Fitting a minibinder to a Sel1 repeat protein

How can a small protein hold on to a surface that mixes oily patches with charges of both signs? The site on this Sel1 repeat protein from Chromatiaceae is largely helical, with leucine, valine, isoleucine and tryptophan lying among acidic and basic side chains. A 65-residue minibinder addresses it through its first and third helices. All structures and outcomes here are computed, and none has been measured.

Target sequence: MPTIHFKTAMAITGFSRATLWRRIKDHPGTSETLGKPKGLRHTRIDLDSALAWAGLMLEDEDRALIPAADAGDAAAQLELGLLFLALTQPECAAHWLHLAAAQEDADAMQWLGKLSARGEGVEQDETKAIEWIKKAAEHGHVIARRQVAELGL

Starting binder sequence: MTIKEVMALYPLIFDNGYSEEAAVELLQMLKKSDDKEFQQAYKEIKKHAKVFFIQIGKPELLDEV

Predicted starting complex, target first:
């Protein structure tokens, strides 16, 4: 059974750090920690357990995005972010979109522009939204380039 | 249809839930274009369509585009 980092488990369940630790404590054998005993970045959680705790029933294709996104695959991070938007969980979506954008994914940048403008999963911030659209345009996003041109940015 | 018209239309379809039929027609038109900019816009707008089709409970519409 695949395992995922503690932070990834928080980002797919929407659980707080305290709630996730409580679930691990209540369900022995669902986690493992390598290296430092108290290092959260070294704790891995069973993927199927995390999904069950969150009540997430994913098709195989969508479920497979999670280990890939956890491993740093930018395309998987984008697609996982879009999945959470489709599930109406924009806070989780924003997390994955930020990771993909940090890897220069132009689609993720354009989506963060939209979310920032509307205050979905992130604080509403028109200045930040414009910054994201400009970044997407700089990275070759066609729609974002047209948005910049139309708005005189 | 120009790219400027595409830019005006797609948010009305995908953000406002205007018409699933219009969403499919727009994407099919973009997919079939020989224009390089339209082909790239297709790839970008299809990501918005994926979110929309799942939200309206019709993910199978992605197979039509």
């Amino acid at each position: 059974m695949p395992t995922i980092h503690f932070k990834t488990a928080m980002a797919i369940t929407g659980f707080s750090r305290a709630t996730l630790w409580r679930r691990i404590k209540d369900h022995p054998g669902t986690s493992e920690t390598l290296g430092k005993p108290k290092g959260l970045r070294h704790t891995r959680i069973d993927l199927d357990s995390a999904l069950a705790w969150a009540g997430l029933m994913l098709e195989d294709e969508d479920r497979a995005l999670i280990p890939a996104a956890d491993a740093g695959d930018a395309a998987a991070q984008l697609e996982l972010g879009l999945l959470f938007l489709a599930l109406t969980q924009p806070e989780c979506a924003a997390h994955w979109l930020h990771l993909a954008a940090a890897q220069e994914d132009a689609d993720a940048m354009q989506w963060l522009g939209k979310l920032s403008a509307r205050g979905e999963g992130v604080e509403q911030d028109e200045t930040k939204a414009i910054e994201w659209i400009k970044k997407a345009a700089e990275h070759g996003h066609v729609i974002a380039r047209r948005q910049v041109a139309e708005l005189g940015l | 249809m120009t790219i400027k018209e595409v830019m005006a239309l797609y948010p009305l379809i995908f953000d406002n839930g205007y018409s699933e039929e219009a969403a499919v027609e727009l994407l099919q038109m973009l997919k079939k274009s020989d224009d390089k900019e339209f082909q790239q816009a297709y790839k970008e707008i299809k990501k918005h369509a994926k979110v929309f089709f799942i939200q309206i409970g019709k993910p199978e519409l992605l197979d039509e585009v």

Each variant is compared with the baseline, the best design so far. Substitutions are always in the binder.

What happens with glutamine in place of Glu44, in helix 3?

Result: The variant ranks worse. Both side chains hydrogen-bond to the target's His141 and to the backbone of Val142 and Ile143, and both rest against these residues. Small shifts elsewhere offer no clear explanation. Perhaps a charged carboxylate accepts these hydrogen bonds better than a neutral amide.

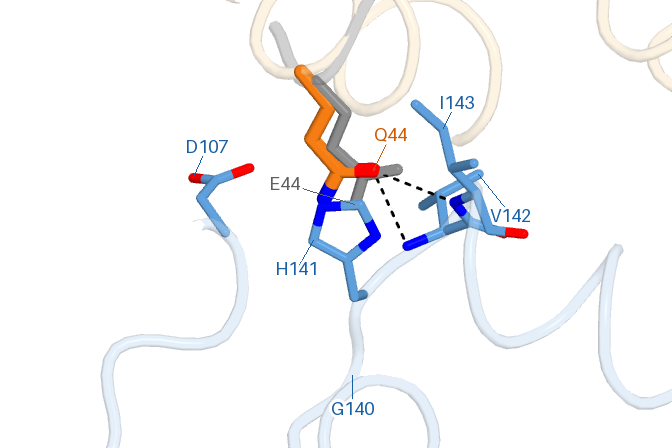
Glutamine in place of Glu44 near the target's His141, Val142 and Ile143, with the old side chain gray, the new one orange and target residues blue. These views use one predicted model apiece and draw its polar contacts as dashes; only those that persist from model to model count as bonds in the text.

How does leucine fare in place of Gln55, further along helix 3?

Result: It is predicted to bind more weakly. Glutamine hydrogen-bonds to the backbone of the target's Leu85 and lies against Ala86, whereas leucine only grazes Ala86 and Thr88. Its shorter, branched side chain may fit this edge poorly.

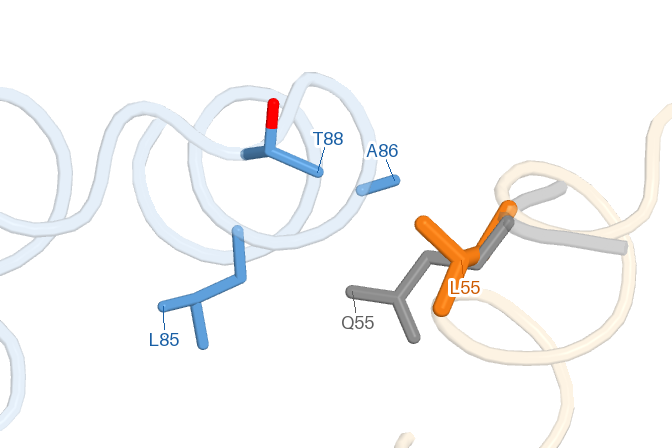
Leucine in place of Gln55, with the target's Leu85, Ala86 and Thr88.

What follows from arginine in place of Glu37, in helix 3?

Result: A large predicted loss. Glutamate leans on the target's Val142 and forms a salt bridge with Arg146. With arginine, the binder cannot be placed reliably, plausibly because repulsion replaces that attraction.

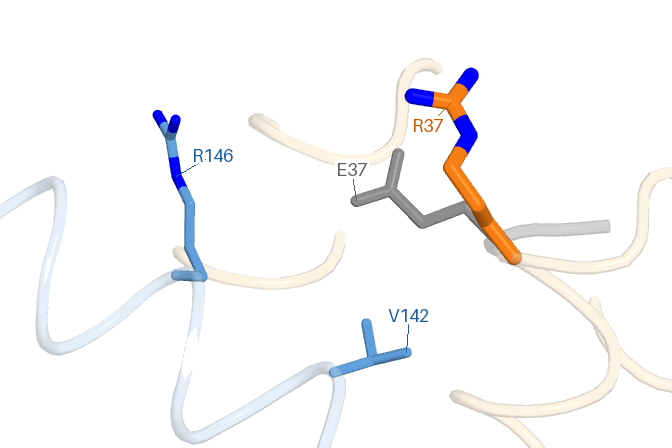
Arginine in place of Glu37, with the target's Val142 and Arg146.

What is the effect of tyrosine in place of Asp15, in helix 1?

Result: The variant ranks far worse. Aspartate forms a salt bridge with the target's Lys114, while the tyrosine variant has no dependable bound arrangement. Lost charge, added bulk or both could be responsible.

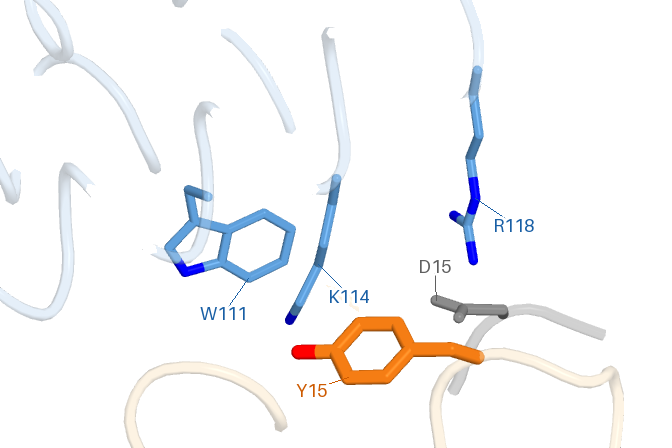
Tyrosine in place of Asp15, with the target's Trp111, Lys114 and Arg118.

How does valine compare in place of Ile3, at the start of helix 1?

Result: It is predicted to be tolerated, with little change, and the baseline stays. Isoleucine touches the target's Arg146, but the shorter valine makes no lasting contact. The hydrogen bond from binder Tyr10 to target Gln110 also disappears, as does the contact of binder Met7 with target Gln147. None of these appears essential.

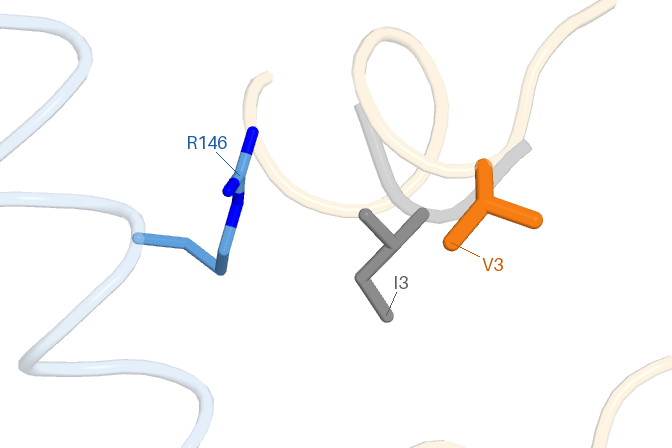
Valine in place of Ile3, with the target's Arg146.

What about serine in place of Asp15?

Result: It is predicted to be very damaging. The salt bridge to the target's Lys114 goes, and serine finds no stable partner. The binder's His48 now reaches Lys114, without making up the difference. Since small and large neutral residues both fare badly, the missing charge is the likely cause.

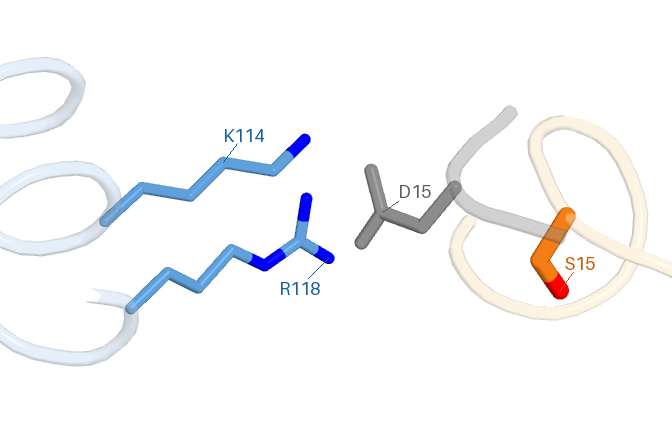
Serine in place of Asp15, with the target's Lys114 and Arg118.

How does the design respond to lysine in place of Glu37?

Result: It underperforms in silico by a wide margin. Where glutamate pairs with the target's Arg146, lysine leaves the complex's arrangement uncertain. Lysine and arginine differ in shape but share a positive charge, which points to electrostatic repulsion.

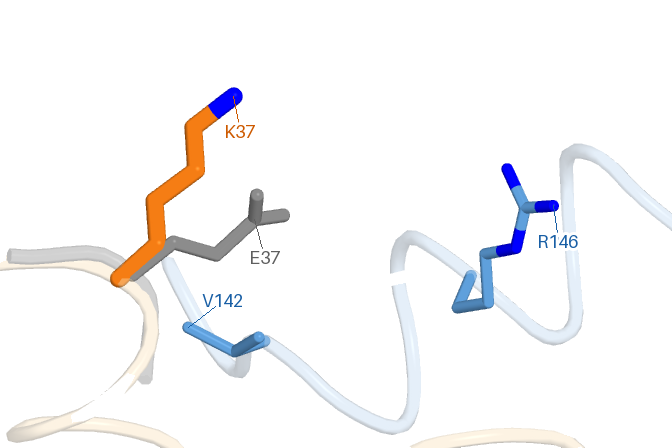
Lysine in place of Glu37, with the target's Val142 and Arg146.

What comes of glutamate in place of Lys4, in helix 1?

Result: A predicted gain, and this variant becomes the baseline. Lysine only brushes the target's Glu150, whereas glutamate forms a salt bridge with Arg146. The benefit could come from the new pairing or from removing a positive charge near that arginine.

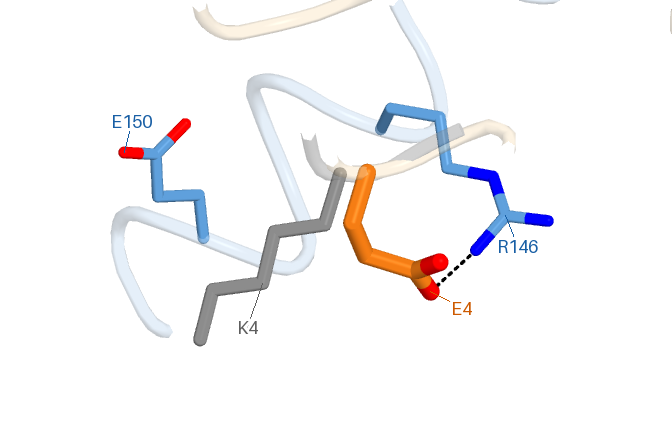
Glutamate in place of Lys4, with the target's Arg146 and Glu150.

What does arginine do in place of Val51, in helix 3?

Result: The variant is predicted to bind far more weakly. Valine nestles among the target's Leu82, Leu85, Ala86 and Trp111, and with arginine no convincing complex emerges. This hydrophobic patch probably cannot accommodate a long, charged side chain.

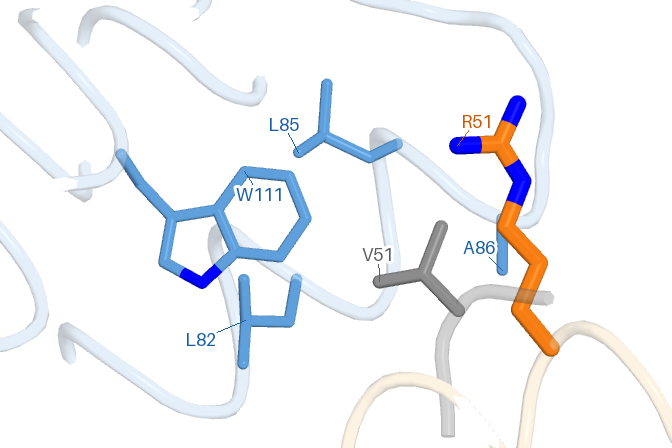
Arginine in place of Val51, with the target's Leu82, Leu85, Ala86 and Trp111.

What happens with lysine in place of Glu64, in helix 4?

Result: The ranking is essentially unchanged, so the substitution is not kept. Neither side chain makes sustained contact with the target. Reversing a charge seems to matter little away from the interface.

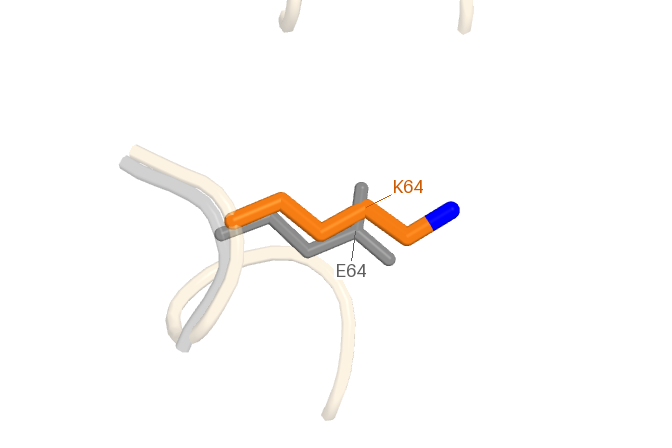
Lysine in place of Glu64, with no target residue near enough to be drawn.

How does leucine fare in place of Ala41, in helix 3?

Result: It outperforms the baseline in silico and is carried forward alongside Glu4. Alanine scarcely reaches the target's Val142 and Ile143, while leucine sits against both. Covering more hydrophobic surface probably outweighs the accompanying losses: binder Ile45 leaves target Ile143, and binder Tyr10 gives up its hydrogen bond to target Gln110.

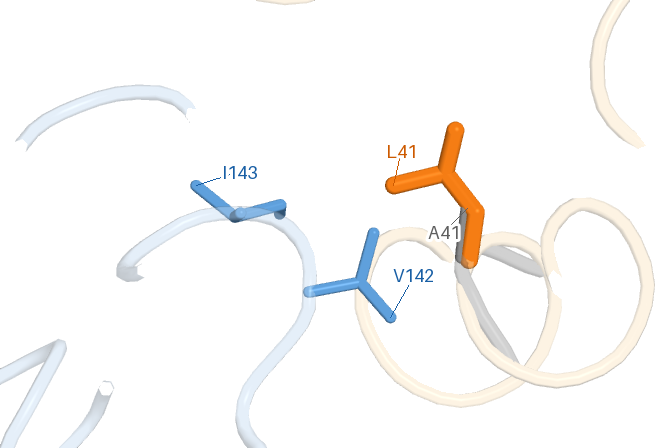
Leucine in place of Ala41, with the target's Val142 and Ile143.

What is the effect of serine in place of Met7, in helix 1?

Result: A predicted loss. Methionine lies across the target's Ile143 and Arg146, but serine retains only Arg146. The binder's Glu44 also stops packing against Ile143. New contacts from binder Glu4 and His48 do not compensate, suggesting that covering the target's isoleucine matters.

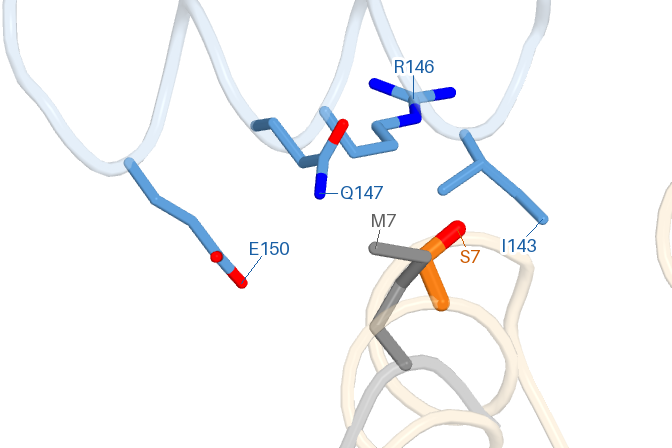
Serine in place of Met7, with the target's Ile143, Arg146, Gln147 and Glu150.

What follows from glutamine in place of Glu4?

Result: The variant ranks about level, and Glu4 stays. The salt bridge with the target's Arg146 dwindles to a glancing touch at no evident cost. The earlier gain at this position therefore probably owes more to removing lysine than to forming the bridge.

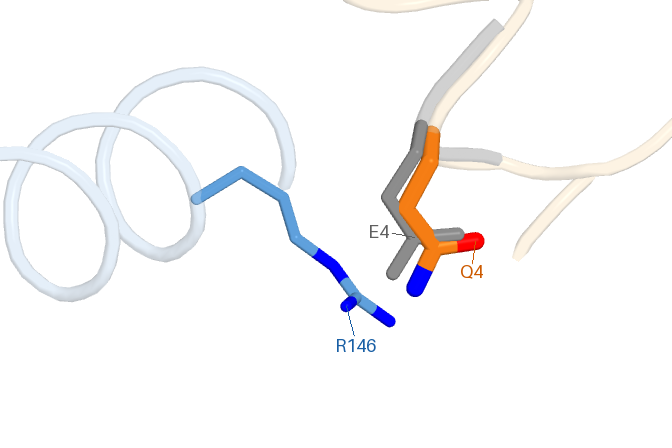
Glutamine in place of Glu4, with the target's Arg146.

How does glutamate compare in place of Asp15?

Result: It is predicted to be tolerated, without advantage, so aspartate remains. In the current baseline, aspartate forms salt bridges with the target's Lys114 and Arg118, and glutamate preserves them. Taken with tyrosine and serine, this suggests that negative charge matters more here than exact length.

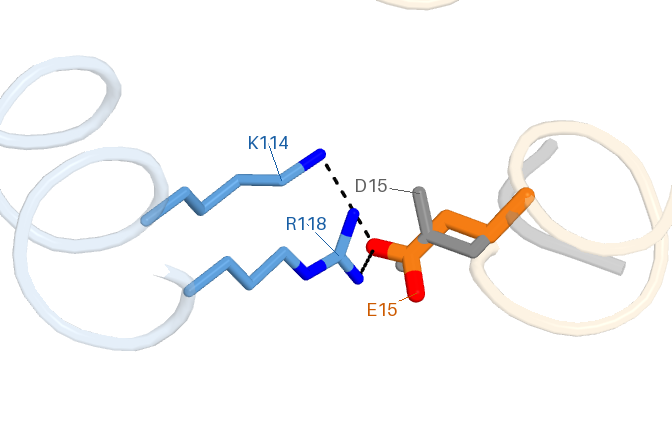
Glutamate in place of Asp15, with the target's Lys114 and Arg118.

What about methionine in place of Gln55?

Result: Predicted binding is about the same, and the baseline stands. Methionine loses the hydrogen bond to the backbone of the target's Leu85 but stays against Ala86. Leucine, tried on an earlier baseline, lost the bond and most of that packing, so the fit against Ala86 may be what counts.

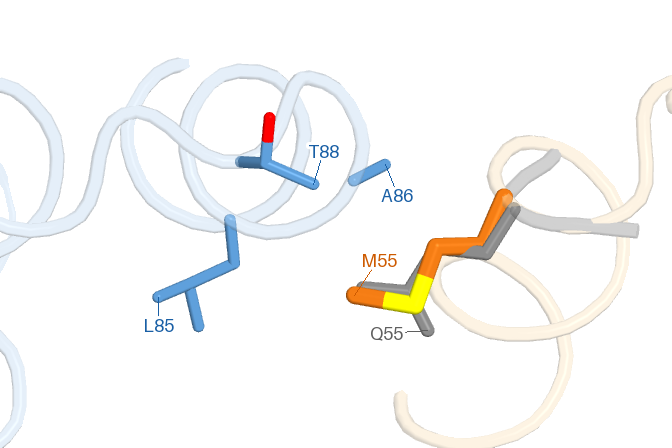
Methionine in place of Gln55, with the target's Leu85, Ala86 and Thr88.

What comes of tyrosine in place of Pro11, in helix 1?

Result: The variant is predicted to bind more tightly and becomes the baseline. Proline has no regular contact with the target, whereas tyrosine rests against Glu150 and hydrogen-bonds to it. Binder Tyr10 regains its bond to target Gln110, although binder Leu41 slips off target Ile143. The added contacts may explain the gain, and removing proline could also steady the helix.

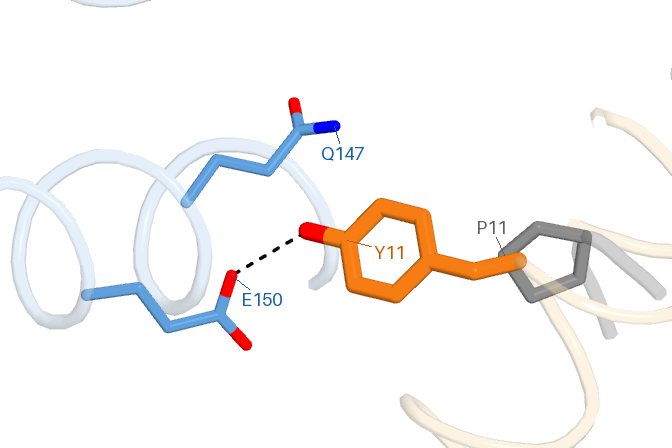
Tyrosine in place of Pro11, with the target's Gln147 and Glu150.

The best design overall carries glutamate in place of Lys4, tyrosine in place of Pro11 and leucine in place of Ala41. It ranks far better than the starting design, and its interface is predicted with confidence.

Final binder sequence: MTIEEVMALYYLIFDNGYSEEAAVELLQMLKKSDDKEFQQLYKEIKKHAKVFFIQIGKPELLDEV

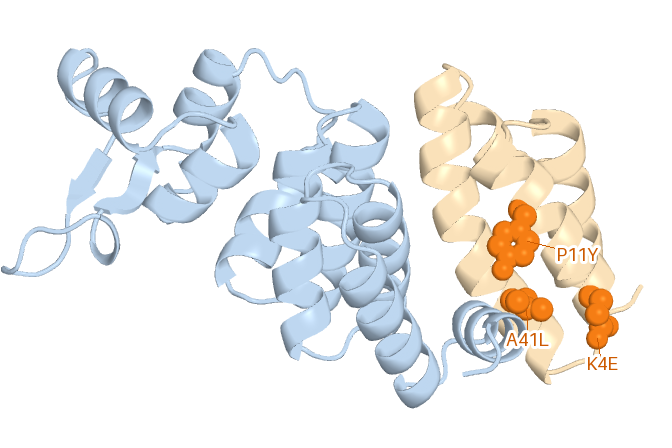
The whole final complex, with the target pale blue, the binder pale orange and side chains that differ from the start as orange spheres.

What, then, does this target want from a binder? The predictions favor an acid at position 15, facing the target's Lys114 and Arg118, and glutamate at 37, which pairs with Arg146 initially and Arg145 in the final model. They also prefer glutamate to glutamine at 44, beside the target's His141.

For hydrophobic packing, they favor valine at 51 against the patch around the target's Trp111, leucine at 41 against Val142, and methionine at 7 over Ile143. At the edges, tyrosine at 11 reaches the target's Glu150, glutamate or glutamine suits position 4, and glutamine or methionine suits 55. Binder Lys47 and Lys50 pair with target Asp107 and Glu79, respectively, but their importance is untested.

The predictions argue most strongly against neutral residues at 15, positive charge at 37 and arginine at 51, and also against lysine at 4, serine at 7 and leucine at 55.